Biochemist: One lysine on a helix of the target, the UPF0292 protein AF_0905 from Archaeoglobus fulgidus, sits among three tryptophans and a glutamate in the model of our antibody Fv.

The target is: MEDYKPFFEAIDELKEKSENGWVVVVEGKKDVRSLRAIGVSGEIVVFTGYASTADTLKDRKVIILTDSDAKGMEIEKGLVEALKTYGKIPDVEIKRKIFSNVRKEISKVEEISAFYEKISGIEL

The starting Fv is: VH: EVQLVQSGAEVKKPGSSVKVSCKASGYTFTDYNISWVRQAPGQGLEWMGEIIPDFGQAYYAQKFQGRVTITADESTSTAYMELSSLRSEDTAVYYCAREGYYGKDWYFDYWGQGTLVTVSS VL: NFMLTQPHSVSESPGKTVTISCTRSSGSIDDDYVKWYQQRPGSAPTTVIYEDNQRPSGVPDRFSGSIDSSSNSASLTISGLKTEDEADYYCQSWDSSLYGWVFGGGTKLTVL

Backbone model:
Amino acid sequence: MEDYKPFFEAIDELKEKSENGWVVVVEGKKDVRSLRAIGVSGEIVVFTGYASTADTLKDRKVIILTDSDAKGMEIEKGLVEALKTYGKIPDVEIKRKIFSNVRKEISKVEEISAFYEKISGIEL
Amino acid sequence: EVQLVQSGAEVKKPGSSVKVSCKASGYTFTDYNISWVRQAPGQGLEWMGEIIPDFGQAYYAQKFQGRVTITADESTSTAYMELSSLRSEDTAVYYCAREGYYGKDWYFDYWGQGTLVTVSS
Amino acid sequence: NFMLTQPHSVSESPGKTVTISCTRSSGSIDDDYVKWYQQRPGSAPTTVIYEDNQRPSGVPDRFSGSIDSSSNSASLTISGLKTEDEADYYCQSWDSSLYGWVFGGGTKLTVL
Repeated sequence: MEDYKPFFEAIDELKEKSENGWVVVVEGKKDVRSLRAIGVSGEIVVFTGYASTADTLKDRKVIILTDSDAKGMEIEKGLVEALKTYGKIPDVEIKRKIFSNVRKEISKVEEISAFYEKISGIEL
Repeated sequence: EVQLVQSGAEVKKPGSSVKVSCKASGYTFTDYNISWVRQAPGQGLEWMGEIIPDFGQAYYAQKFQGRVTITADESTSTAYMELSSLRSEDTAVYYCAREGYYGKDWYFDYWGQGTLVTVSS
Repeated sequence: NFMLTQPHSVSESPGKTVTISCTRSSGSIDDDYVKWYQQRPGSAPTTVIYEDNQRPSGVPDRFSGSIDSSSNSASLTISGLKTEDEADYYCQSWDSSLYGWVFGGGTKLTVL
């Protein structure tokens, strides 16, 4: 796992924060399934719109975990701005840590569980 | 109940500008992007740009960069598209469309009725 | 950037099945979801397929979408063709390199 250590460490950080009350925001239901498969156990919210999602999350600790592509970055930027109106700063760094060394192989959150299984040898 | 109502048809001279409005109702205006799409007579659909109304960021197709300005007024739930330096080839129907989010995909789920802009001398 | 190429026109008889192709010129058709829009004369477009193969509420199940990665294309299939299906059809996908939406050139479906 020489090149994947940062990926596994980021996944562990995600799981730990999720267990400690951080809400993870994703783009769709396949992303939820992927994160559940790797052991993310806390609350996961699917994006439904900038203002409505931010209003739901305005009193929560938030991790934004959208796809590592142009539309995923658009959603992240818009949601960061919407949460800023409530004085909240979501965590966007876990996403960068997850994808930074694996972008050539995956860019979508829904791909994480299959990739995790592939590089770890652990059946999920 | 979601509606996008656009301003009426316009006749313009070459070199002038046109500003088309798109008033949204039946939903939370700042939840969704608004795109502008045009269609010349007998031709296909052409994307011009979009705006994220929550913070006013617009993005433009390269072809229109420098001639198009897309804005939104949150207090009136209205998006605007202004096209400058008009030429006869800008004669088209101009649509606004809401970018709805379903499953994991964005698509144009509601469209305005279209605004015919005719550019002639 | 890429283009989406559709046949200019297709025609078929009521009750039959028609397939409209949408071929991506560069990059992979799998990079972003494909949408399909129907436009009747004098009207704004409406969505018949999103997320490659999903139907919005109210769209009949005789409309279906598919992806063929080997030919780098998407297809809209309309079975049980009705005269009300006579319209122009556009595919659409996102071009992340240009940060913009790309429409196919459109296909005129005639039902005879």

Numbering is sequential along each chain. How should I read the comparisons?

Structural biologist: Every structure and every effect on binding here is computed, not measured. Each candidate is compared with the baseline, the best design so far.

Biochemist: What does light-chain Tyr99→Lys do?

Structural biologist: Predicted binding is about the same, so the baseline stays. The tyrosine rests against target Glu74, whereas lysine finds no lasting partner despite its complementary charge. Elsewhere, heavy-chain Tyr32 gains a hydrogen bond to the backbone of target Thr48, which may compensate.

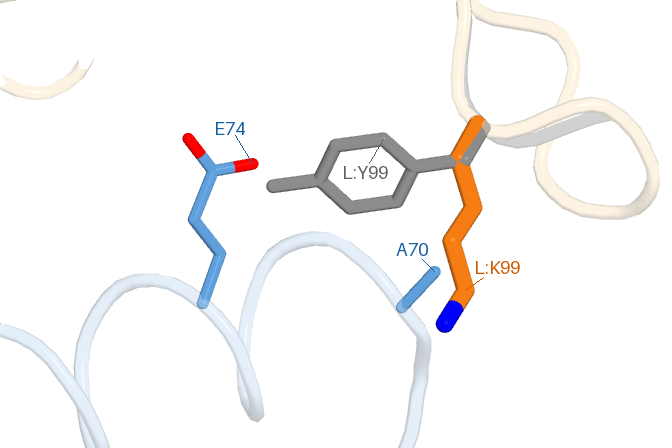
Light-chain Tyr99→Lys, with the old side chain in gray, the new one in orange, and target Ala70 and Glu74 in blue. Dashes in these pictures mark polar contacts in a single prediction; the text goes by what most predictions agree on, which may be fewer bonds.

Biochemist: And heavy-chain Phe55→His?

Structural biologist: That is a predicted loss. This CDR-H2 phenylalanine lies against target Gly78 and Glu81, and with histidine the model cannot place the antibody reliably. Glycine leaves an open patch on a helix, which a smaller, more polar ring may cover less well in this baseline.

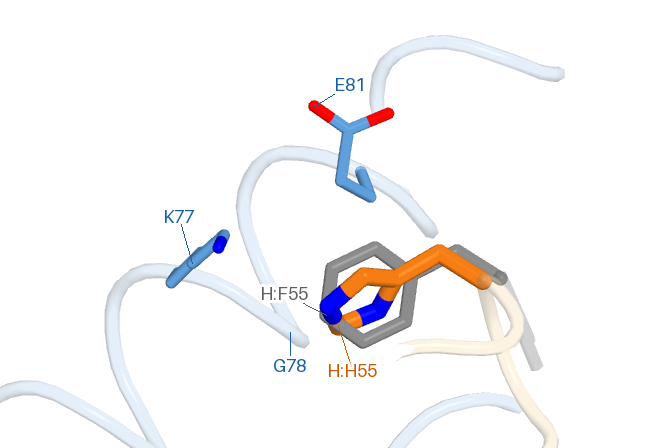
Heavy-chain Phe55→His, with target Lys77, Gly78 and Glu81.

Biochemist: What about heavy-chain Phe55→Tyr?

Structural biologist: It is predicted to bind better and becomes the baseline. Tyrosine keeps the six-membered ring and its contacts with target Gly78 and Glu81. The hydroxyl may suit the polar surroundings, but no new contact explains the gain.

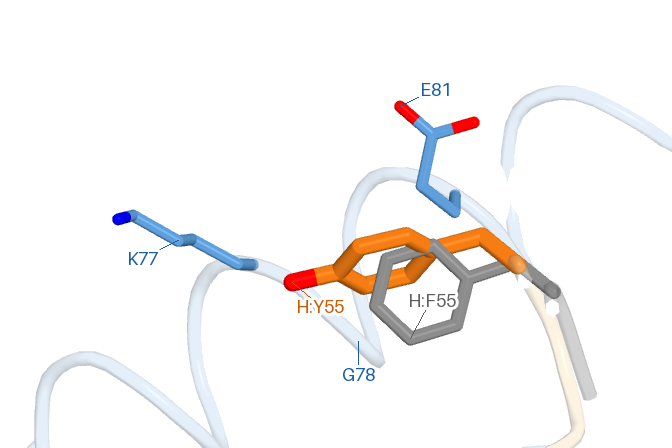
Heavy-chain Phe55→Tyr, with target Lys77, Gly78 and Glu81.

Biochemist: How does heavy-chain Tyr55→Arg compare?

Structural biologist: It brings a large predicted loss. The ring's packing against target Gly78 and Glu81 gives way to an uncertain binding arrangement. Arginine could in principle pair with that glutamate, so I infer that an aromatic face matters more here than opposite charge.

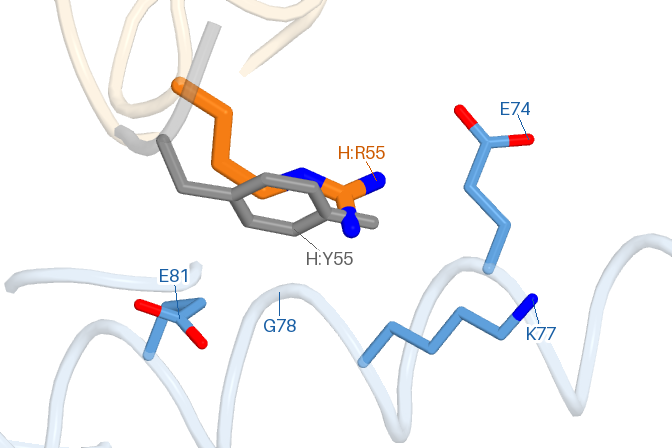
Heavy-chain Tyr55→Arg, with target Glu74, Lys77, Gly78 and Glu81.

Biochemist: In the same loop, what happens with heavy-chain Ile52→Tyr?

Structural biologist: The candidate is predicted to bind far worse. Isoleucine fits against target Tyr50 and Glu74, while tyrosine yields no dependable complex. The space probably suits a compact, branched side chain better than a long ring.

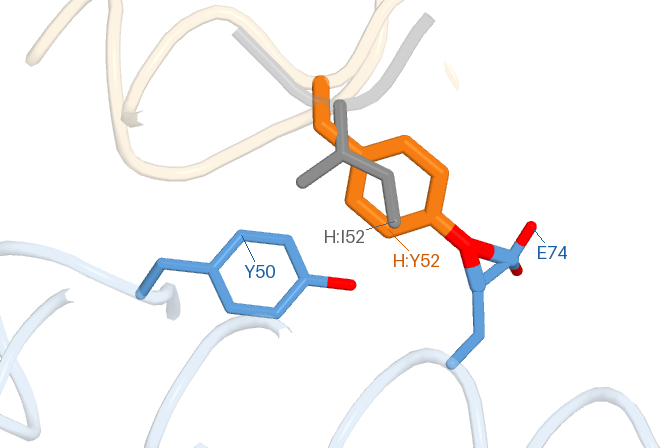
Heavy-chain Ile52→Tyr, with target Tyr50 and Glu74.

Biochemist: And heavy-chain Tyr101→His, in CDR-H3?

Structural biologist: Another large predicted loss. In the baseline, this tyrosine leans on target Phe47; after the swap, the antibody's placement is doubtful. Histidine may offer too little hydrophobic surface for that aromatic pairing.

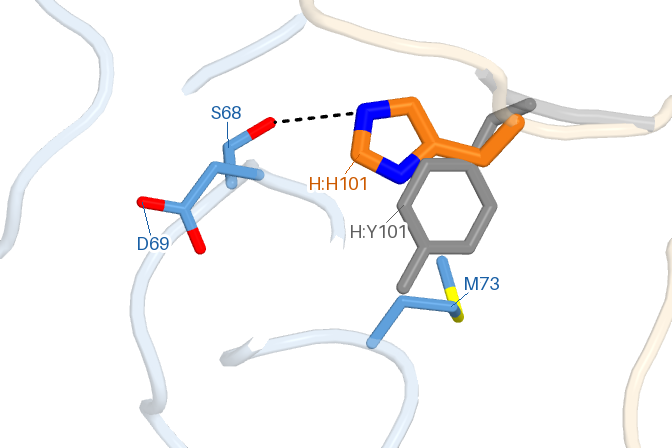
Heavy-chain Tyr101→His, with the old binder overlaid on the new pose and target Ser68, Asp69 and Met73 drawn.

Biochemist: What comes of heavy-chain Asn33→His, in CDR-H1?

Structural biologist: A large predicted gain, and it joins heavy-chain Tyr55 in the baseline. Asparagine hydrogen-bonds to target Glu74. Histidine instead hydrogen-bonds to target Tyr50 and lies against both residues, so it seems to provide polarity and packing together.

The neighbours adjust too. Heavy-chain Tyr32 gains a hydrogen bond to the backbone of target Thr48, heavy-chain Asp54 trades target Ala82 for Tyr50 and Gly78, and light-chain Trp94 loses touch with target Ala70.

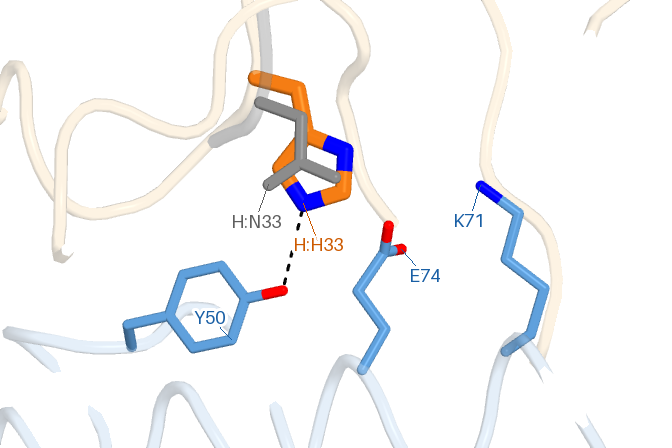
Heavy-chain Asn33→His, with target Tyr50, Lys71 and Glu74.

Biochemist: How does light-chain Tyr99→Lys fare on this baseline?

Structural biologist: This time it is predicted to bind worse. The CDR-L3 tyrosine now touches target Ala70 and hydrogen-bonds to target Glu74. Lysine holds neither contact, and heavy-chain Ile52 also loses its contact with that glutamate. The same swap plausibly costs more because the tyrosine is now doing more.

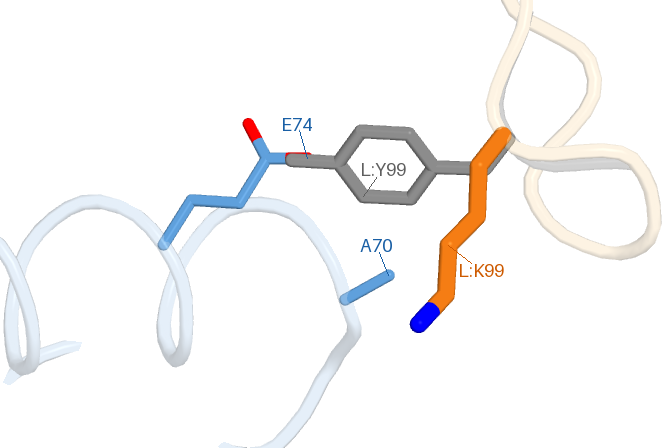
Light-chain Tyr99→Lys, with target Ala70 and Glu74.

Biochemist: What about heavy-chain Glu50→Arg?

Structural biologist: That gives a predicted gain and is carried forward. The CDR-H2 glutamate sits close to target Glu74, and arginine turns that likely repulsion into a salt bridge. Heavy-chain Asp105 and light-chain Asp32 also gain salt bridges to target Lys71, the lysine you began with. Together these appear to outweigh two costs: light-chain Lys35 now lies near that same positive charge, and light-chain Tyr99 loses its hydrogen bond to target Glu74.

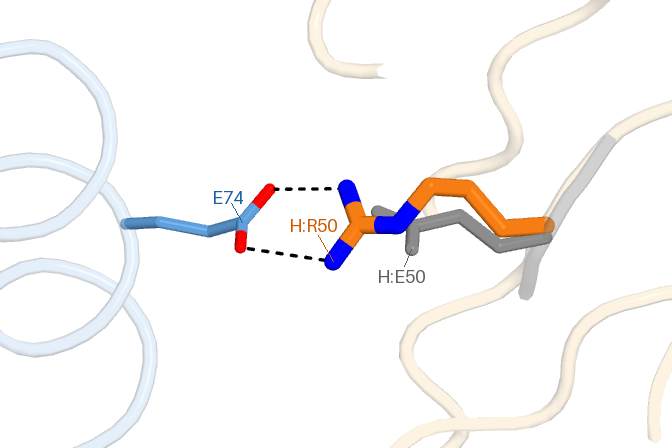
Heavy-chain Glu50→Arg, with target Glu74.

Biochemist: And heavy-chain Asp31→Glu?

Structural biologist: The predicted loss is large. This CDR-H1 aspartate nestles against target Gly49 and Ser52, hydrogen-bonding to the backbone of target Tyr50, Ala51 and Ser52 and to the serine's side chain. That resembles a cap on the start of a helix. Glutamate keeps the charge but gives no reliable complex, probably because its extra methylene spoils the geometry.

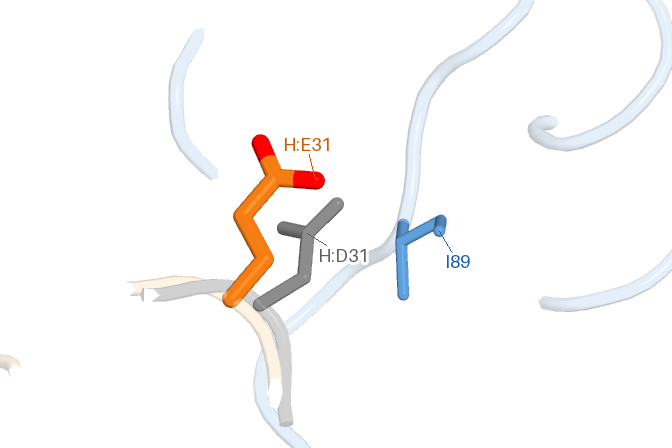
Heavy-chain Asp31→Glu, with the old binder overlaid on the new pose and target Ile89 drawn.

Biochemist: What does heavy-chain Tyr55→His do here?

Structural biologist: Predicted binding is essentially unchanged, so tyrosine stays. Histidine keeps the contacts with target Lys77 and Glu81 but misses Gly78. Heavy-chain Tyr101 also loses target Ile75, and heavy-chain Trp106 loses target Tyr50 and Lys71. The contacts don't explain why this is tolerated. Since histidine fares worse than phenylalanine in the starting design, perhaps the swaps adopted since make the interface less dependent on this ring.

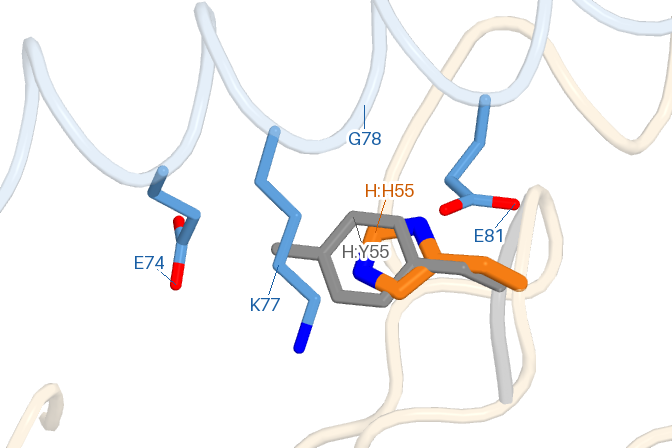
Heavy-chain Tyr55→His, with target Glu74, Lys77, Gly78 and Glu81.

Biochemist: How about light-chain Trp94→Glu?

Structural biologist: It is predicted to bind far worse. The CDR-L3 tryptophan lies against target Lys71, and with glutamate no trustworthy arrangement emerges. That lysine already has two acidic partners, so a broad ring against its side chain is likely worth more than another negative charge.

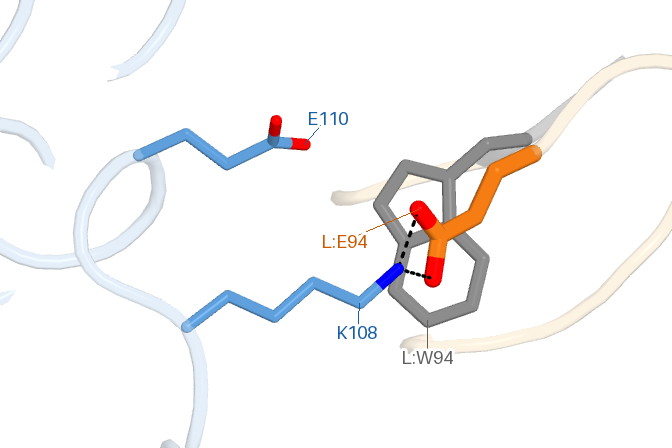
Light-chain Trp94→Glu, with the old binder overlaid on the new pose and target Lys108 and Glu110 drawn.

Biochemist: And heavy-chain Gly103→Ile?

Structural biologist: A large predicted loss follows. The CDR-H3 glycine only grazes target Glu27 and Gly28. Isoleucine contacts target Val32 and Ile44, with a backbone hydrogen bond to the latter, but the antibody now sits differently. The original arrangement may need glycine's small size or backbone freedom.

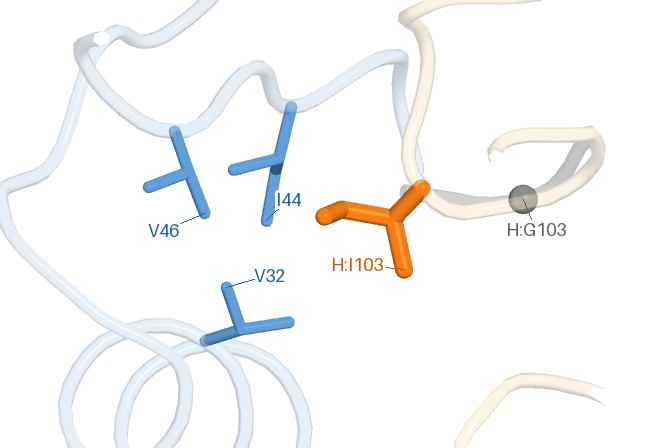
Heavy-chain Gly103→Ile, with the old binder overlaid on the new pose and target Val32, Ile44 and Val46 drawn.

Biochemist: What happens with heavy-chain His33→Ile?

Structural biologist: That candidate is predicted to bind much worse. Histidine both touches and hydrogen-bonds to target Tyr50, while isoleucine leaves the antibody's position unresolved. Asparagine and histidine each make a hydrogen bond here, which suggests that hydrophobic bulk alone is not enough.

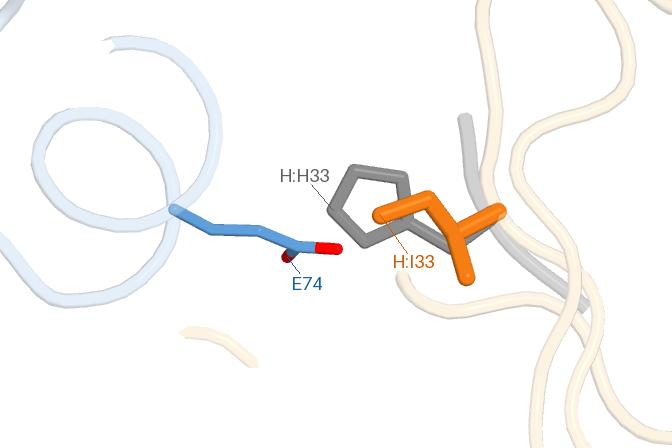
Heavy-chain His33→Ile, with the old binder overlaid on the new pose and target Glu74 drawn.

Biochemist: Which design comes out best overall?

Structural biologist: The one carrying heavy-chain Asn33→His/Glu50→Arg/Phe55→Tyr. It is predicted to bind far better than the start, with a confidently modelled interface.

Its sequence is: VH: EVQLVQSGAEVKKPGSSVKVSCKASGYTFTDYHISWVRQAPGQGLEWMGRIIPDYGQAYYAQKFQGRVTITADESTSTAYMELSSLRSEDTAVYYCAREGYYGKDWYFDYWGQGTLVTVSS VL: NFMLTQPHSVSESPGKTVTISCTRSSGSIDDDYVKWYQQRPGSAPTTVIYEDNQRPSGVPDRFSGSIDSSSNSASLTISGLKTEDEADYYCQSWDSSLYGWVFGGGTKLTVL

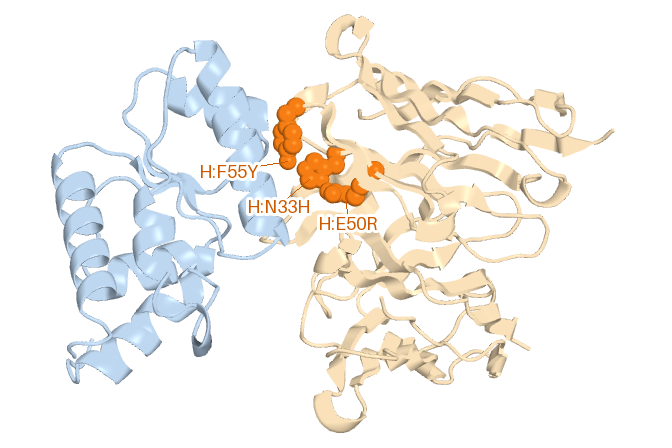
The whole final complex, with the target in pale blue, the binder in pale orange and the side chains that differ from the start as orange spheres.

Biochemist: So what does this target want from a binder?

Structural biologist: On the heavy chain, the predictions favor a short aspartate at 31 for the start of the target helix, a hydrogen-bonding histidine at 33 for target Tyr50, and a positive arginine at 50 for target Glu74. They also favor compact isoleucine at 52, a ring such as tyrosine at 55 over target Gly78, and tyrosine at 101 against target Phe47. On the light chain, they favor aromatic Trp94 and Tyr99.

Heavy-chain Trp106 adds packing, and heavy-chain Lys104 forms salt bridges with target Asp31, Asp67 and Glu110, though no candidate tests either.

The predictions argue against glutamate at heavy-chain 31 or 50, extra bulk at heavy-chain 52 or 103, a nonpolar residue at heavy-chain 33, and trading interface rings for charges simply because an opposite charge lies nearby.